The binder covered a surface of loops and strands, with exposed backbone running between aromatic, aliphatic and basic side chains, on the UPF0251 protein PTH_0588 from the Terrabacteria group. All structures and effects described here came from prediction, and none was confirmed by experiment.

Target sequence: MPRPPKCRRVEQFPGFTFFKPSGIPMSELSEVVLSVEELEAIRLRDLEGMEHEECAGKMSVSRPTFHRILASARQKVAHALINGTALRITGGNFKLVQYMLECRRCGHRWKGAICRRMLCPSCSSMDWHRIE

Starting design, a 72-residue minibinder: GGAEAKRILDSPEEARRFLRRYGRDYDANFRLVFYAQPFLTADDVNELFHGLSQDPEAFARALRRVVARRNQ

The predicted pose of the binder on its target:
């Protein structure tokens, strides 16, 4: 039986997957592709400020693997910003973490992956949280 | 919302209709998965998000597989 592909744990699915410079037609833009786990590495390390070992633990990868993912992600973002490319978040080898979630507005609870565009399935409130 | 998502998951015909009408619309596909989460296993949720992260055709294949399994 072939070994399954290595999957990185991802805690948050991207809410937005395409970015481009304003005022430049798509026909004039090249595109940089960032994988879902590459975005997660940036989120954990660069947005949340988490140390490399903890980031690697959360993504279920080794520290050297985390370093390679993060370095690749950072280079791609820098390239897009400096050279004015579109940036697309697509693909990768990942598994989304599921949480028990609760709406603060109506109290409804559900199981699901987190993404920033998520709304309560019962009342559509944006005011929800994970239950730990 | 959630009732519509459940109806789509519970009927291969409704899923085909959804894909014909909205299958190339990322936001519609995202909302379907989003509202469907309470009715899905962890593996099904991951399969749908993985397809969504690739392209519309990958999403359509993932949705058809999930719906087929639910309606065996």
């Amino acid at each position: 039986m072939p070994r399954p592909p290595k999957c990185r744990r991802v805690e948050q699915f991207p809410g937005f997957t395409f970015f481009k410079p304003s005022g430049i037609p798509m026909s004039e833009l090249s595109e940089v592709v960032l994988s879902v786990e590459e975005l997660e590495a940036i989120r954990l390390r660069d947005l949340e400020g988490m140390e490399h070992e903890e980031c690697a633990g959360k993504m279920s990868v080794s520290r050297p693997t985390f370093h390679r993912i993060l370095a690749s992600a950072r280079q791609k973002v820098a390239h897009a910003l400096i050279n004015g490319t579109a940036l697309r978040i697509t693909g990768g080898n990942f598994k989304l973490v599921q949480y028990m979630l609760e709406c603060r507005r109506c109290g409804h609870r559900w199981k699901g992956a987190i993404c920033r565009r998520m709304l309560c399935p019962s009342c559509s409130s944006m005011d929800w949280h994970r239950i730990e | 919302g959630g009732a519509e998502a459940k109806r789509i998951l519970d009927s291969p015909e409704e899923a085909r209709r959804f894909l014909r009408r909205y299958g190339r619309d990322y936001d519609a596909n995202f909302r379907l998965v989003f509202y469907a989460q309470p009715f899905l296993t962890a593996d099904d949720v991951n399969e749908l998000f993985h397809g969504l992260s690739q392209d519309p055709e990958a999403f359509a294949r993932a949705l058809r597989r999930v719906v087929a399994r639910r309606n065996q």

Trial 1 combined Gln37Glu and Ala42Val, and predicted affinity was compromised. Gln37, in the binder's helix 3, had touched target Gly112 and hydrogen-bonded to the Ala113 backbone, while Ala42, in helix 4, had rested against target Gln98. The variant had no reliable pose. Glutamate lacks glutamine's hydrogen-bond donor, which may have mattered, but the mutations were not separated.

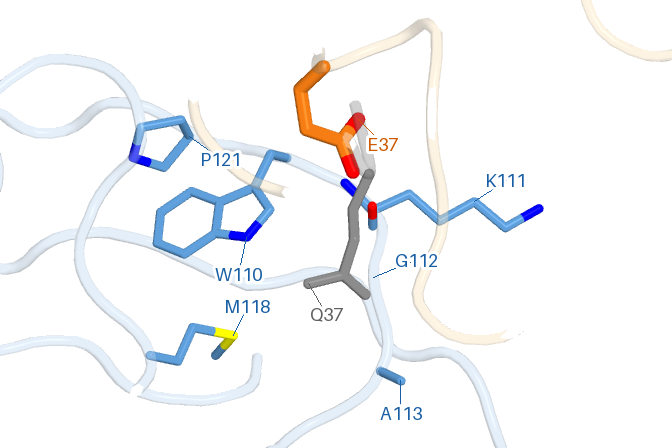
Gln37Glu overlaid on the earlier pose near target Gly112 and Ala113, with the old side chain gray, the new one orange and target residues blue. These views use one predicted model apiece and draw its polar contacts as dashes; the description keeps to bonds found in a majority of the models.

In trial 2, the Tyr26Phe and Ala42Ser variant showed poorer predicted binding. Binder Tyr26, in helix 3, had only grazed target Phe13, Pro14, Thr17 and Arg117. One hydroxyl was removed there and another added beside target Gln98, but without a dependable pose neither could be blamed.

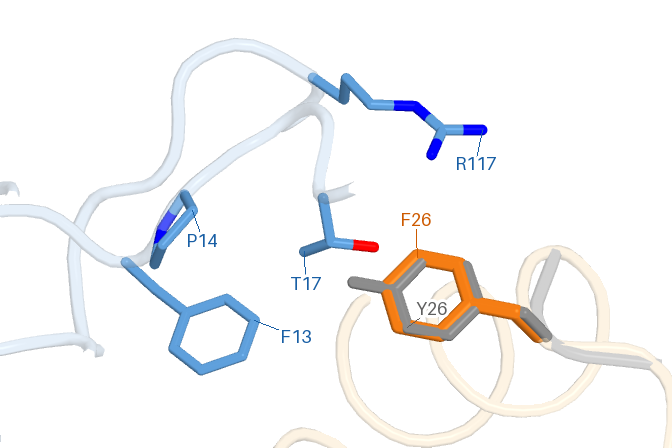
Tyr26Phe overlaid on the earlier pose near target Phe13, Pro14, Thr17 and Arg117.

Trial 3, Phe49Tyr, underperformed the best design so far in the prediction. Binder Phe49, in helix 4, had lain against target Phe13 and Leu96, and the variant could not be placed with confidence. This hydrophobic patch probably offered no room or partner for a hydroxyl.

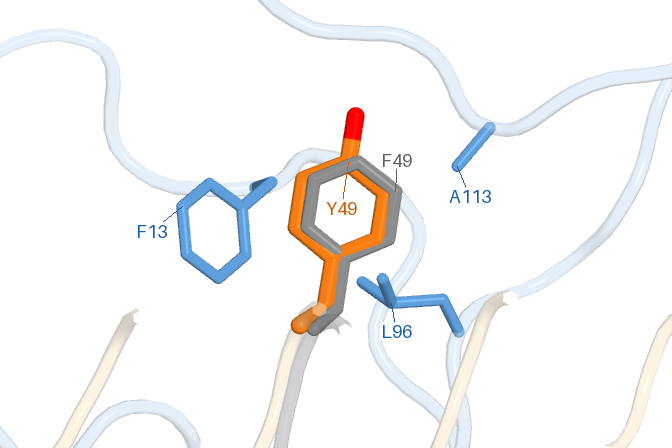
Phe49Tyr beside target Phe13, Leu96 and Ala113.

Trial 4 set Asn46Leu against the best design so far, and its modelled binding was inferior. Binder Asn46, in helix 4, had touched target Lys95 and Leu96 and hydrogen-bonded to the Leu96 backbone. Leucine is similar in size but cannot make that bond, a plausible reason why no clear pose emerged.

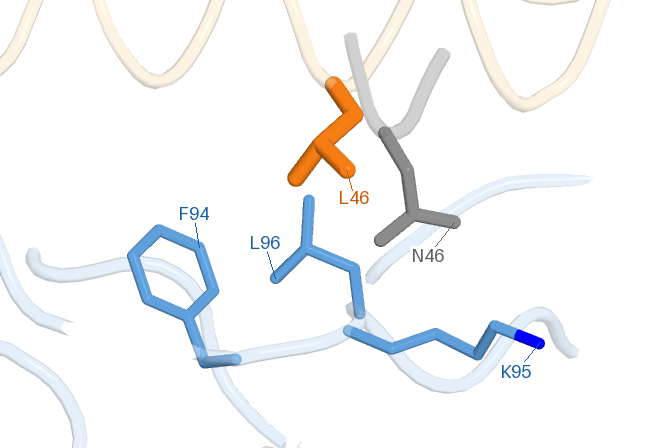
Asn46Leu beside target Phe94, Lys95 and Leu96.

With Phe49Lys, in trial 5, the binder was predicted to hold the target less tightly. Its placement became uncertain. A flexible, charged chain was presumably a poor substitute for the flat, nonpolar ring against target Phe13 and Leu96.

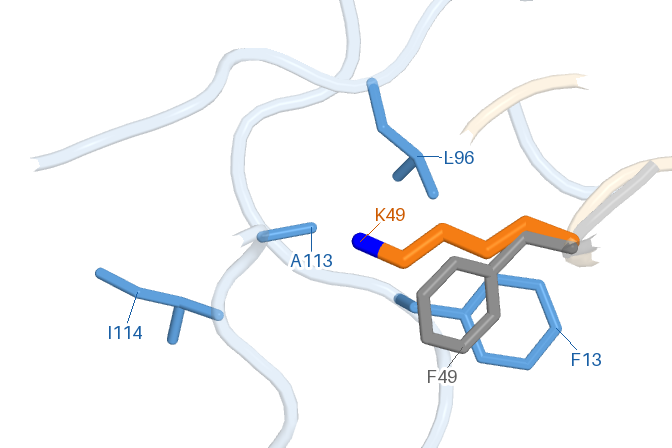
Phe49Lys overlaid on the earlier pose near target Phe13, Leu96 and Ala113.

Trial 6 introduced His50Gln, and predicted affinity was essentially unaltered. In helix 4, the histidine had hydrogen-bonded to the backbone of target Gly92, whereas glutamine bonded to that of Phe94. Both leaned on Phe94, so the exchange seemed an even one. His50 was retained.

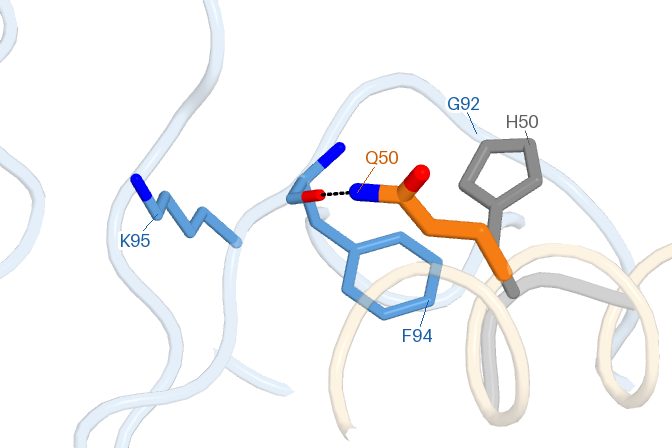
His50Gln beside target Gly92, Phe94 and Lys95.

In trial 7, the Gln37Arg variant showed weaker computed binding. No trustworthy pose remained. Arginine can donate hydrogen bonds, but it is longer than glutamine and charged, and it may have fitted badly against the backbone of target Gly112 and Ala113.

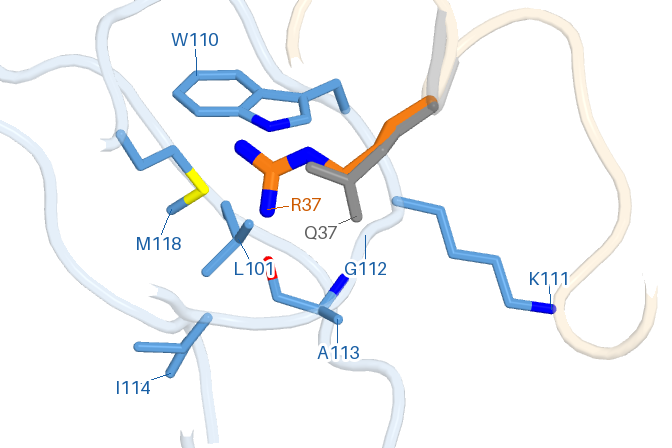
Gln37Arg overlaid on the earlier pose near target Trp110, Gly112 and Ala113.

Trial 8, Tyr26Ala with Leu52Gln, ranked below the best design so far in predicted binding. The pair removed a ring from the interface rim and made polar a helix 4 residue that had rested on target Phe13. Either could have reduced the cover over Phe13, but the pose was too uncertain to tell.

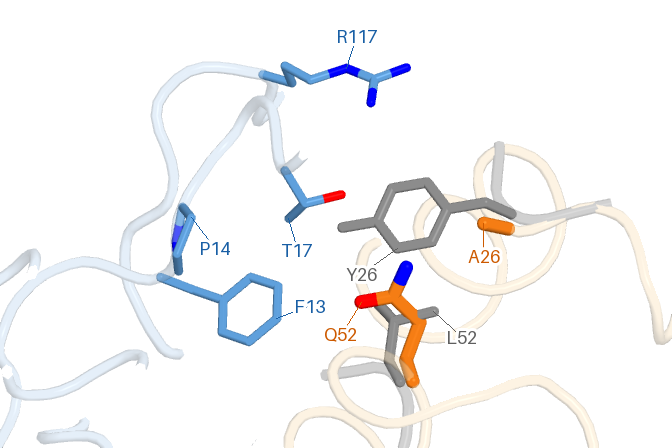
Tyr26Ala and Leu52Gln overlaid on the earlier pose near target Phe13, Pro14, Thr17 and Arg117.

Trial 9 compared Asp43Asn with the best design so far, and modelled binding was about the same. Both side chains at this helix 4 position merely brushed target Lys95, suggesting that the negative charge contributed little. Elsewhere, binder Phe34 lost touch with target Leu119. The mutation was not kept.

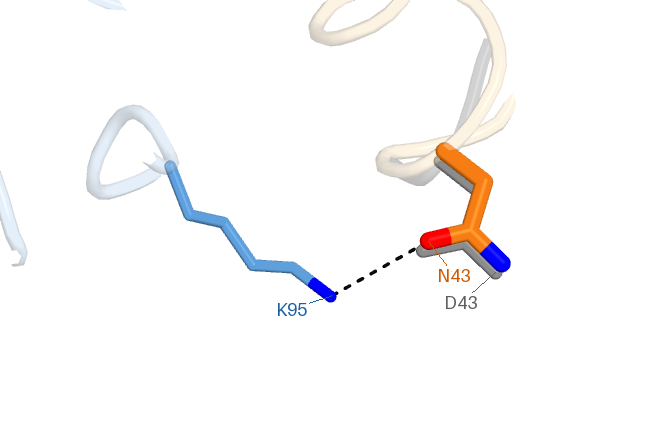
Asp43Asn beside target Lys95.

With Ala42Thr, in trial 10, the binder was expected to bind about as tightly as before. Threonine turned a packing contact with target Gln98 into a hydrogen bond. Binder Gln37 settled against target Ala113, while binder Pro38 parted from target Pro121. These shifts apparently balanced, and Ala42 stayed.

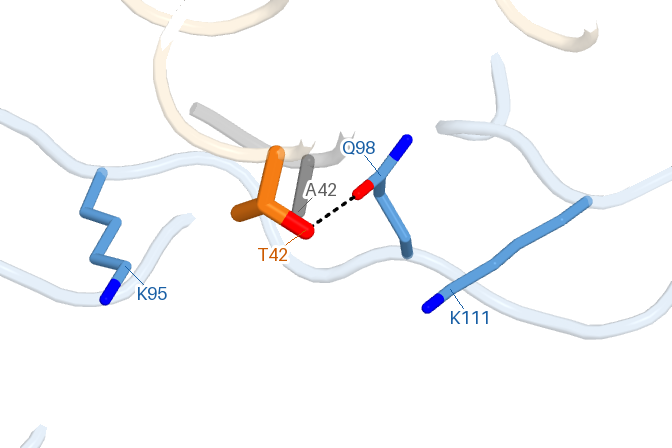
Ala42Thr beside target Lys95, Gln98 and Lys111.

Trial 11 introduced Asp27Ser, and predicted affinity fell. Binder Asp27, in helix 3, had formed a salt bridge with target Arg117. Short, neutral serine could not replace that charge pairing, which probably explained the lack of a credible pose.

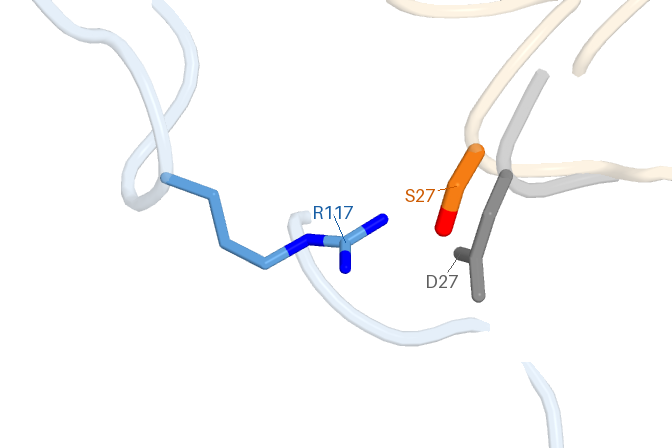
Asp27Ser beside target Arg117.

In trial 12, the Pro38Gln and Asn46Gln variant showed far better predicted binding. In helix 3, Gln38 kept proline's contacts with target Trp110 and Pro121 and added a hydrogen bond to His108. Gln46, longer than asparagine, kept the bond to the target's Leu96 backbone and reached that of Phe94 too. Nearby, binder Phe49 met target Ala113, and binder Ala42 traded its packing against target Gln98 for a hydrogen bond from its own backbone.

Both glutamines apparently found polar partners within reach, although neither was tested alone and the credit could not be divided. This became the best design so far.

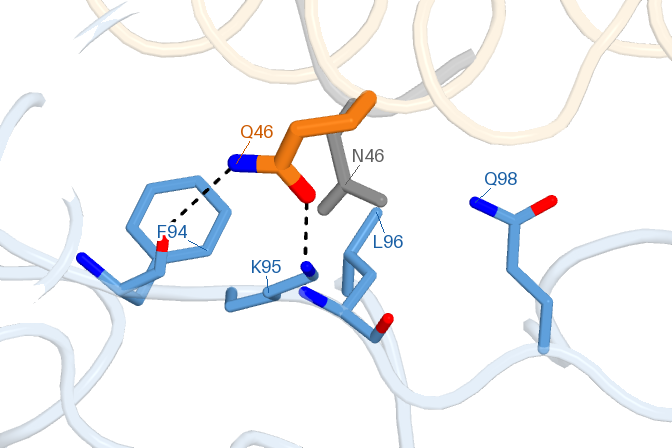
Asn46Gln beside target Phe94, Lys95, Leu96 and Gln98.

Trial 13, Phe34Gln, outperformed the best design so far in the prediction. The helix 3 phenylalanine had lain against target Cys115 and Met118. Glutamine touched Met118 and Leu119 and hydrogen-bonded to the Leu119 backbone. The backbones of binder Gly2 and target Pro121 also paired, binder Arg31 bonded to the target's Arg117 backbone, and binder Phe30 reached target Gly15. A slimmer, polar side chain may have let the binder settle closer to this loop. Gln34 was carried forward.

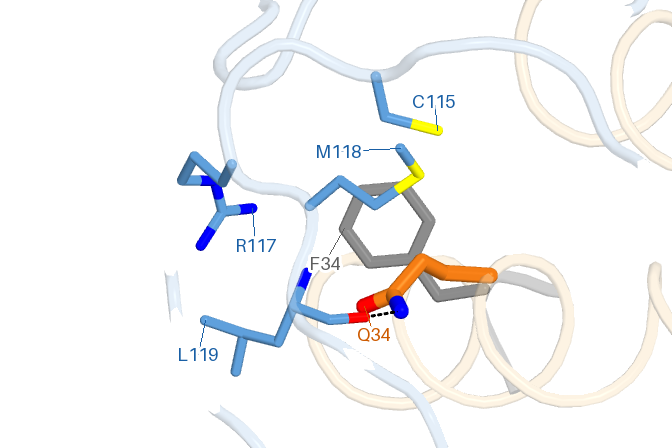
Phe34Gln beside target Cys115, Arg117, Met118 and Leu119.

Trial 14 set Phe49Asp against the best design so far, and its computed binding was far inferior. The ring had by then been nestled among target Phe13, Leu96, Ala113 and Cys115, and with aspartate no convincing pose was found. As with tyrosine and lysine, the likely cost was putting a polar group in a hydrophobic site.

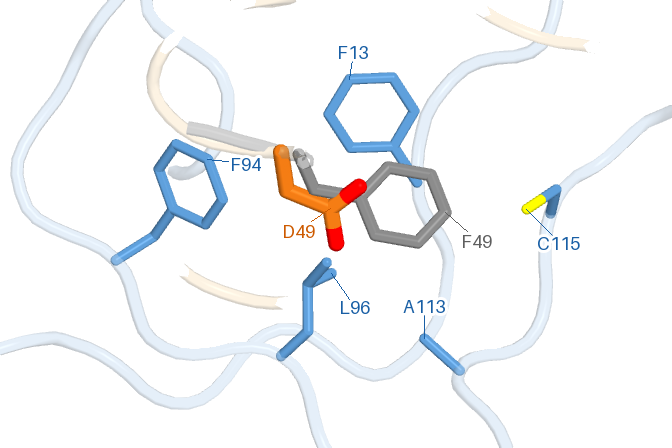
Phe49Asp overlaid on the earlier pose near target Phe13, Leu96, Ala113 and Cys115.

With Leu52Glu and Gln54Asn, in trial 15, the binder was predicted to bind far less tightly. The pose was unresolved. Binder Gln54, in helix 4, had bonded to target Thr90 through its backbone, which asparagine could also do in principle. Suspicion therefore fell on the charge replacing Leu52 beside target Phe13, though that mutation was not isolated.

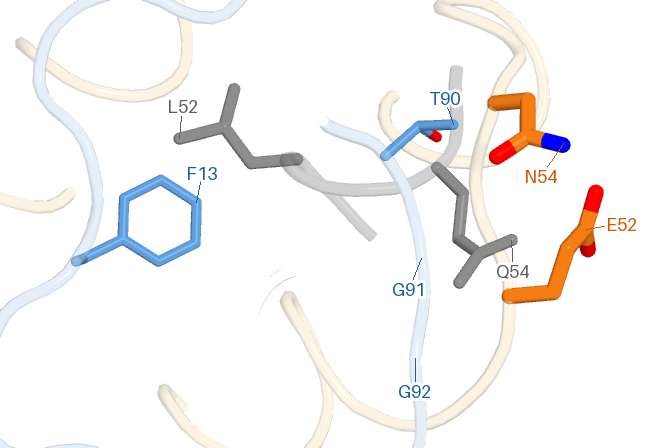
Leu52Glu and Gln54Asn overlaid on the earlier pose near target Phe13, Thr90 and Gly91.

Trial 16 introduced Asp27Glu, and predicted affinity hardly moved. The salt bridge with target Arg117 survived, although binder Phe30 slipped away from target Gly15. Taken with the serine result, this suggested that charge mattered more than length. Asp27 was retained.

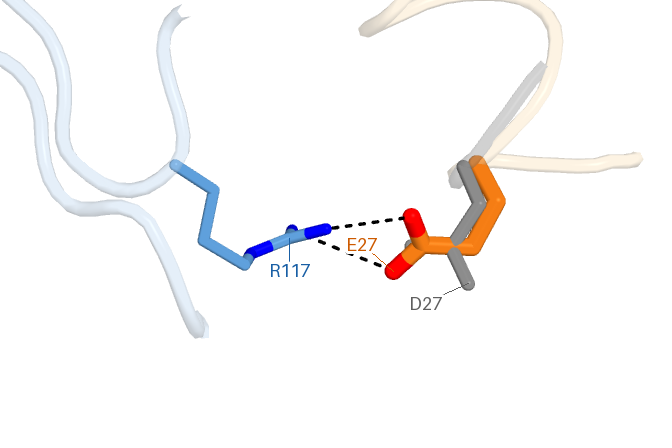
Asp27Glu beside target Arg117.

In trial 17, the Ser53Tyr variant showed better predicted binding. The helix 4 serine had touched target Phe13 and Phe94, with its backbone bonded to Thr90 and Gly91. Tyrosine preserved all of this, extended to target Pro14, Thr17 and Val36, and hydrogen-bonded to the Pro14 backbone. The ring seemed to fill space that serine had left empty.

Binder Tyr26 also gained a bond to the target's Gly15 backbone, and binder Gln37 and Gln46 packed against target Ala113 and Leu96, respectively. In exchange, Gln46 lost its bond to target Phe94, while binder Gln34 and Phe49 gave up packing against target Leu119 and Ala113, respectively. Tyr53 was kept.

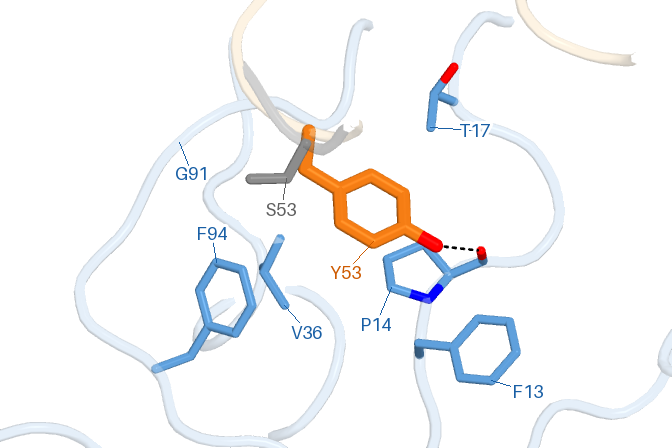
Ser53Tyr beside target Phe13, Pro14, Thr17, Val36, Gly91 and Phe94.

The best design overall carried Phe34Gln, Pro38Gln, Asn46Gln and Ser53Tyr. It had a confidently modelled interface and far better predicted binding than the start.

Final design: GGAEAKRILDSPEEARRFLRRYGRDYDANFRLVQYAQQFLTADDVQELFHGLYQDPEAFARALRRVVARRNQ

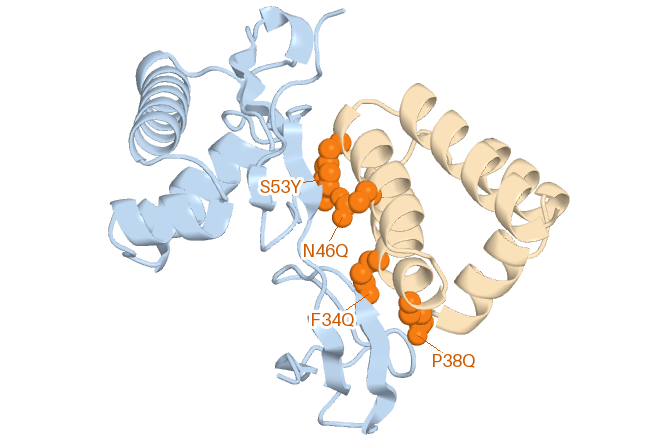
The final complex, with the target pale blue, the binder pale orange and the side chains that differ from the start as orange spheres.

The predictions favored a binder whose helices 3 and 4 covered the target's hydrophobic patch with rings: Phe49 against target Phe13 and Leu96, and Tyr53 between target Pro14, Val36 and Phe94. Binder Phe30 also covered target Phe13, but was never varied. Around these, they favored neutral amides at binder positions 34, 37 and 46, bonding to the target backbone at Leu119, Ala113 and Leu96, and an acid at position 27 facing target Arg117. Gln38 reached target His108, though its benefit was seen only together with Gln46. Binder positions 42, 43 and 50 each tolerated a modest substitution without gain.

The changes to avoid, by these predictions, were polar or charged groups at binder position 49, leucine at 46, arginine at 37 and loss of the acid at 27. Glutamate at 37, replacing Tyr26 and making Leu52 polar were also disfavored, but only in paired mutations.